# Designing an antibody Fv against a Micrococcales YdhG-like domain-containing protein

Target sequence: MAGKRSEGADETAVRAYLEQSPPPGQDRYALIRSAVHAQLPPSRVSERLSYKMPTFFVDAKVLLHVGLWEEHLAIYPVPESGTDAALTEDLEPYRKGKGTLHFRYADDWPVELINRIVAAHIARRS

Starting Fv, numbered sequentially along each chain: VH: QVQLVQSGAEVKKPGSSVKVSCKASGGGFGDYLTGWVRQAPGQGLEWVGSVLPIFDIINYARKFQGRVTITADKSSNIAYMELTSLRFEDTAVYYCARIPEDDDDTDYYEDLDNKDVWGQGTTVTVSS VL: QSALTQPPSASGSPGQSVTISCTGTYNFISKHNDVSWYQQHAGKVPKLMIFEDNKRPSGVPDRFSGSKSGNTASLTVSGLQAEDEADYYCSSEARNFSPYVFGGGTKLTVL

Predicted structure:
């Protein structure tokens, strides 16, 4: 691990990243943040940049990364299905290669699928 | 100890293509950003592009978009850079490099060294 | 015509400090971009000296430091030594691994 991080510096870095992102990307990021906080207590969750993109951590371990690109939001990595047997198939329209999910800003936001993605990542950490 | 070994020198005609390989040994580079940098004789450094194989993130410098393809094969630990429609000004040494990342979760990804590693360079000469 | 402007040369005597500047437009150097610095001795491969504006990779002496203010990044070499004589390049590293520019380079001479 790198040296001790200040909470203010991490928050400032994520905010700076979001400010230069397309507005629909900012909106979708906020929805992912809400989905994470709906499923985890705040004391277990932190946000900072990792791989030069916003990253959610649970208990100091990576939960998922979010990249805000010109025309889409990406989630990395693709979650393991775990007990959600249909997840892998339902993710296929959004899959880009083995490690990436793309959500175009032009498309409707798949709220329930996002919740399932977050749940699957959480399940792997527990 | 990670080492990057590149394919050998190439002499090409204008309009042709070159594909340079970069093989990692002593460790993989699936979780590492692999950059491609070139240097024309007597000139400075110039980014060509990069790949981060774990997430399939590939980026090209604007100057090379449409002429360059960068790929990586995580299973074989080989990255490739292919440059098409070669011009005389593409004569350069082409480097691959593994660029360090400030990753806080080594249990989730390969243990990342914060030290860069460079290939020895591949000389590409474009002449008639 | 690089998007990042560096002085073509800089010099100092052993033991002195020298600062090399790297200036870009807002799109290339701002609070939203990371800057890296590379050292290259004649005939050698480049070596990363600074990444993410001010971080040193393992093995880089703490006499090398980086900073960024406004549209200018700076590399400061303190306690100048003969082996510091090399070319130095800044690079703008944009978000999501898109660092697609180098500066033109600065030849540092140790007098």

All structures and changes in binding described here are predictions, not measurements.

## Light-chain R95W+N96I

In CDR-L3, R95 hydrogen-bonds to target S21, N96 to target Y17, and both to the target's L68 backbone. What happens when both become hydrophobic?

Result: The variant is predicted to bind far worse and is dropped. No reliable pose emerges. Neither new side chain can reproduce that polar network, a likely cause, though their effects cannot be separated.

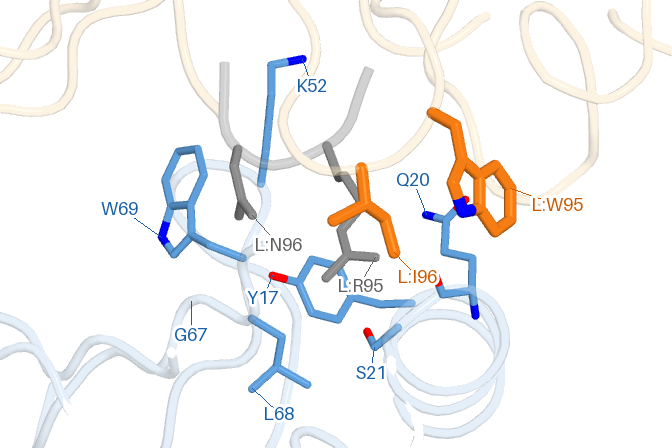
Light-chain R95W+N96I overlaid on the parent pose near target Y17, S21 and W69, with old side chains gray, new ones orange and target residues blue. Here and below, any dashes link polar atoms that lie close in one sampled model; the text follows the consensus of the predictions, so the two can differ.

## Light-chain F97G

The CDR-L3 ring of F97 rests against target Y51 and K52. Can the loop do without it?

Result: Computed binding goes down sharply, so F97 stays. Glycine makes no lasting contact, and light-chain N96 and K31 lose bonds to target L68 and E19. The ring probably both buries surface and steadies the loop.

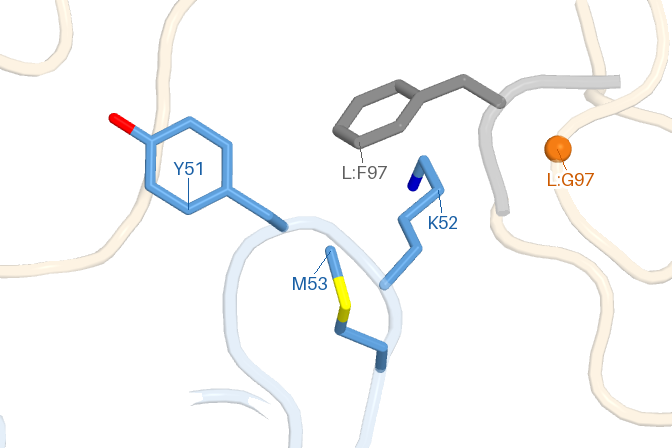
Light-chain F97G beside target Y51, K52 and M53.

## Heavy-chain Y109S + light-chain F97P

Heavy-chain Y109, in CDR-H3, contacts target Y51, V62 and H65, hydrogen-bonding to the last. Light-chain F97 meets target Y51 and K52. How does replacing both rings fare?

Result: The modelled interaction gets weaker, and the parent sequence stands. Serine only grazes target Y51, while proline lies against target W69 instead. Reduced packing around Y51 may explain the loss, but either mutation could be responsible.

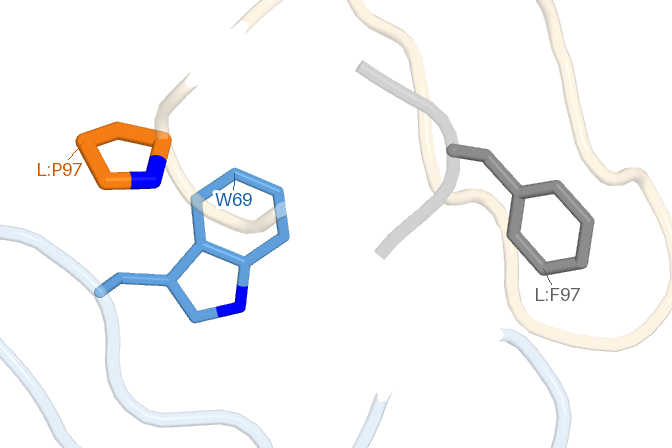
Light-chain F97P near target W69, with the old binder overlaid on the new pose.

## Heavy-chain D31I + light-chain A94G

Heavy-chain D31, in CDR-H1, hydrogen-bonds through its backbone to target Y51. Light-chain A94, in CDR-L3, brushes target K52. Do these side chains matter?

Result: This variant is expected to be a stronger binder and becomes the parent sequence. Isoleucine keeps the backbone bond, and glycine has no persistent contact. Heavy-chain D105 moves from target K61 toward R48 and S50. This comparison alone cannot say which mutation helps.

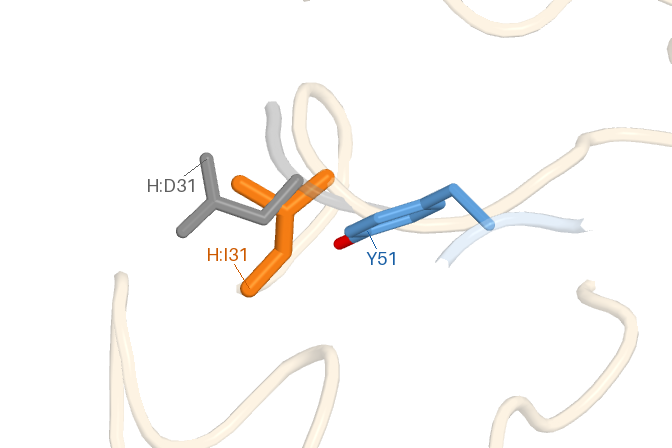
Heavy-chain D31I beside target Y51.

## Heavy-chain I31D

I31 holds target Y51 through its backbone. What if aspartate returns while light-chain G94 remains?

Result: Computed binding is about the same, and I31 is retained. The backbone bond survives, and heavy-chain D105 returns toward target K61 and V62. The previous gain therefore seems to come from light-chain A94G, perhaps because glycine lets CDR-L3 settle more comfortably.

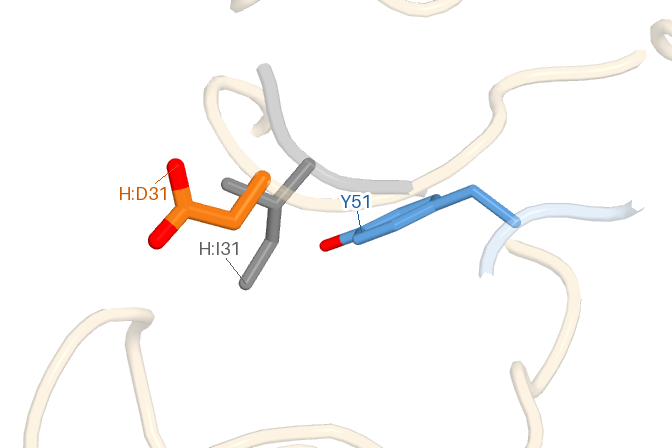
Heavy-chain I31D beside target Y51.

## Heavy-chain D103K

D103 sits in an acidic stretch of CDR-H3 and has no regular partner on the target. What does reversing its charge do?

Result: The mutation is predicted to stabilize the complex and is carried forward. Lysine finds no partner either, but heavy-chain D104 replaces D105 in pairing with target R48, and heavy-chain F55 and Y108 gain contact with target P77 and R125, respectively. The effect looks indirect, possibly through less repulsion within the loop.

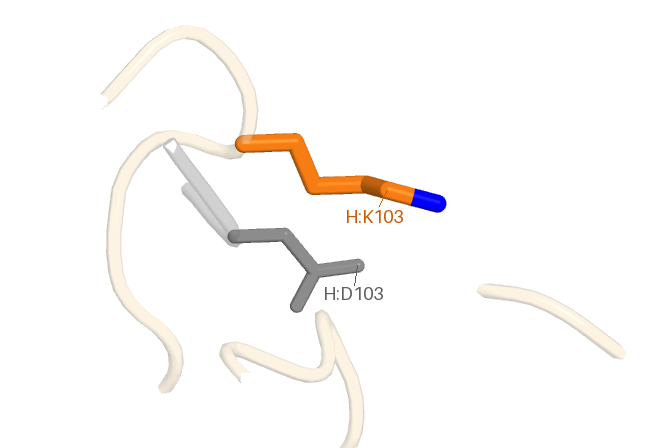
Heavy-chain D103K, with no target residue close enough to draw.

## Heavy-chain D104H+Y109L

D104 forms a salt bridge with target R48, while Y109 touches target Y51 and hydrogen-bonds to H65. How much rests on these CDR-H3 contacts?

Result: Predicted binding hardly changes, so the parent sequence is kept. Histidine only skims target R48, and leucine has no consistent contact. Heavy-chain Y108 takes over the bond to target H65, which may compensate.

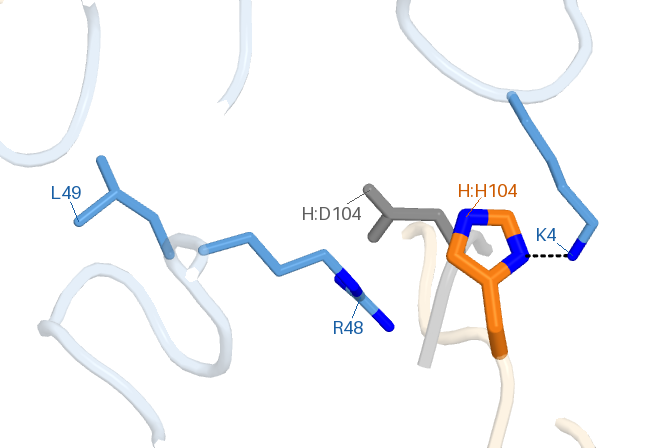
Heavy-chain D104H near target K4, R48 and L49.

## Light-chain F97L+Y100V

F97 lies against target Y51 and K52, and Y100, also in CDR-L3, lightly touches K52. What follows when both become aliphatic?

Result: Computed binding goes up, making this the parent sequence. Leucine preserves both contacts, which glycine and proline do not, while valine stays clear of the target. Salt bridges form from light-chain E52 to target K52 and from heavy-chain D105 to target R48, although heavy-chain Y109 lets go of target Y51 and H65. Smaller side chains may suit the space around target K52, but neither mutation can be credited alone.

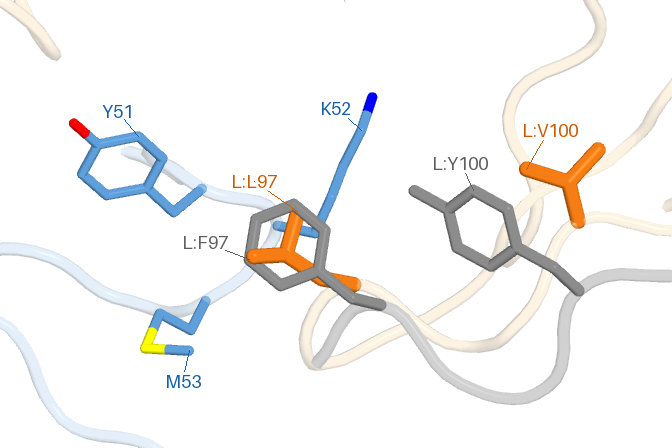
Light-chain F97L+Y100V near target Y51, K52 and M53.

## Heavy-chain N59D

N59, in CDR-H2, makes only glancing contact with target W69. Is a negative charge tolerated here?

Result: The variant is expected to be a much weaker binder and is discarded. Aspartate makes no stable contact, heavy-chain I57 leaves target W69, and both newly gained salt bridges disappear. A carboxylate may be costly to shield from water beside this hydrophobic patch.

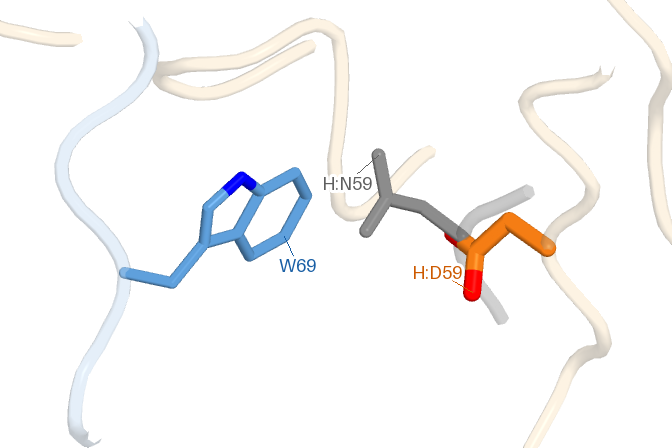
Heavy-chain N59D near target W69.

## Heavy-chain I57V+E101F

I57, in CDR-H2, nestles against target W69 and Y76, and E101, in CDR-H3, against target Y51. What comes of shrinking the first and making the second aromatic?

Result: Together they are predicted to destabilize the complex, and neither is kept. Both positions retain their partners, so local contacts offer no explanation. Farther away, light-chain K31, H32 and R95 lose interactions with target E19, A16 and Q20, suggesting a poorer fit along that helix.

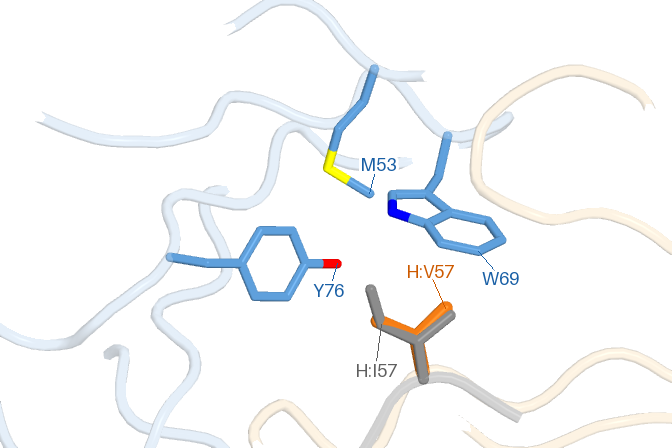
Heavy-chain I57V near target M53, W69 and Y76.

## Heavy-chain D102G

In the parent sequence, CDR-H3 residue D102 just reaches target R5. What does removing its side chain do?

Result: The modelled interaction is essentially unchanged, and D102 stays. Glycine brushes target S50 and Y51, heavy-chain D107 pairs with target K61, and heavy-chain Y109 regains target H65. Again, this loop seems able to rearrange with little net effect.

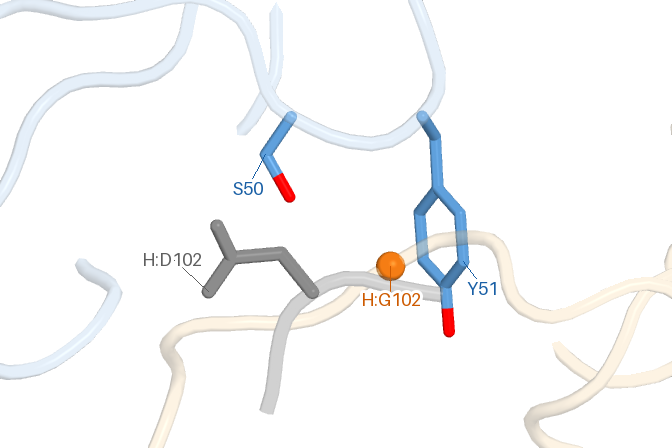
Heavy-chain D102G near target S50 and Y51, with the old binder overlaid on the new pose.

## Heavy-chain F55Y

F55, in CDR-H2, sits among target Y51, H65, Y76 and P77, its backbone bonded to target T100. What does an added hydroxyl change?

Result: The variant is predicted to bind worse, so phenylalanine remains. Tyrosine hydrogen-bonds to target H65 but loses Y76 and T100. The pose shifts, and heavy-chain I57 parts from target W69. Accommodating the hydroxyl probably costs more than its new bond repays.

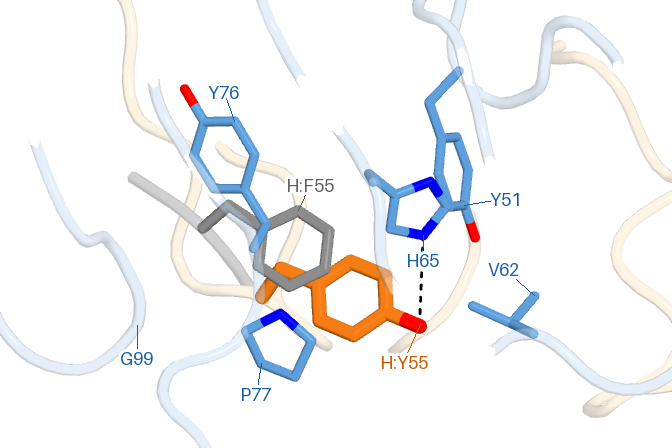
Heavy-chain F55Y among target Y51, H65, Y76 and P77.

## Heavy-chain Y108I + light-chain N96S

Heavy-chain Y108, in CDR-H3, now just grazes target V62. Light-chain N96 contacts target Y17 and W69 and hydrogen-bonds to Y17 and the K52 and L68 backbones. Can isoleucine and serine stand in?

Result: The modelled interaction gets much weaker, and the pair is dropped. The binder changes position, and isoleucine has no sustained contact. Serine keeps the bonds to target Y17 and K52 but loses L68, probably because it is too short. Y108I may also contribute.

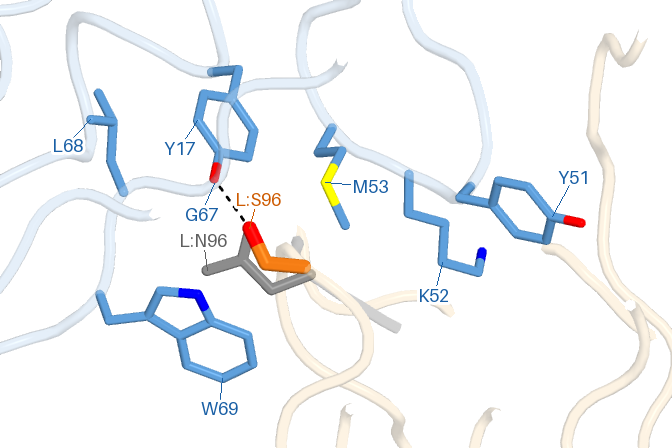
Light-chain N96S near target Y17, K52, L68 and W69.

## Light-chain N96G

N96 links target Y17, K52, L68 and W69. What happens when only its side chain is removed?

Result: Computed binding goes down steeply, and N96 stays. Only the backbone bond to target K52 remains, and light-chain R95 loses its bond to target S21. Asparagine's amide appears to anchor the loop, consistent with the losses in the isoleucine and serine variants.

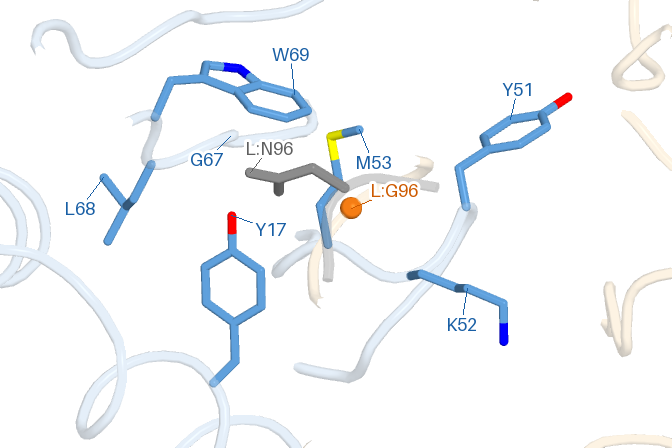
Light-chain N96G near target Y17, K52, L68 and W69.

## The best design and what the target favors

The best design carries heavy-chain D31I+D103K and light-chain A94G+F97L+Y100V. It is predicted to bind far better than the starting Fv, with a confidently modelled interface.

Final sequence: VH: QVQLVQSGAEVKKPGSSVKVSCKASGGGFGIYLTGWVRQAPGQGLEWVGSVLPIFDIINYARKFQGRVTITADKSSNIAYMELTSLRFEDTAVYYCARIPEDKDDTDYYEDLDNKDVWGQGTTVTVSS VL: QSALTQPPSASGSPGQSVTISCTGTYNFISKHNDVSWYQQHAGKVPKLMIFEDNKRPSGVPDRFSGSKSGNTASLTVSGLQAEDEADYYCSSEGRNLSPVVFGGGTKLTVL

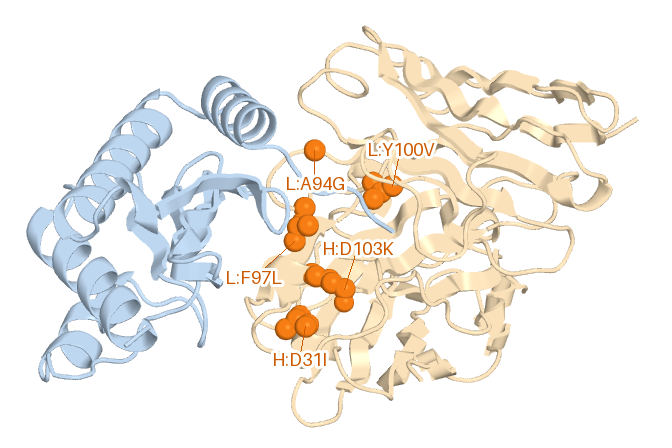
The final complex, with the target pale blue, the binder pale orange and side chains that differ from the start as orange spheres.

The predictions favor an interface anchored by CDR-L3 and CDR-H2. Light-chain 96 needs asparagine's reach and hydrogen bonding between target Y17 and L68. Light-chain R95 supports it at target S21, though it is never mutated alone. Light-chain 97 wants a substantial hydrophobic side chain, leucine or phenylalanine, against target Y51 and K52. Acidic light-chain D34 and E52 surround that lysine, and glycine is favored at light-chain 94.

On the heavy chain, the models favor phenylalanine at 55 among target Y51, H65, Y76 and P77, supported by I57 against W69. Heavy-chain 31 binds through its backbone and accepts either side chain tried. CDR-H3 positions 102, 104 and 109 appear more forgiving, and lysine is preferred to aspartate at 103.

The predictions argue against glycine at light-chain 96 or 97, a hydroxyl on heavy-chain F55, and a negative charge at heavy-chain 59. An extra hydrogen bond is not expected to help if it displaces the surrounding contacts.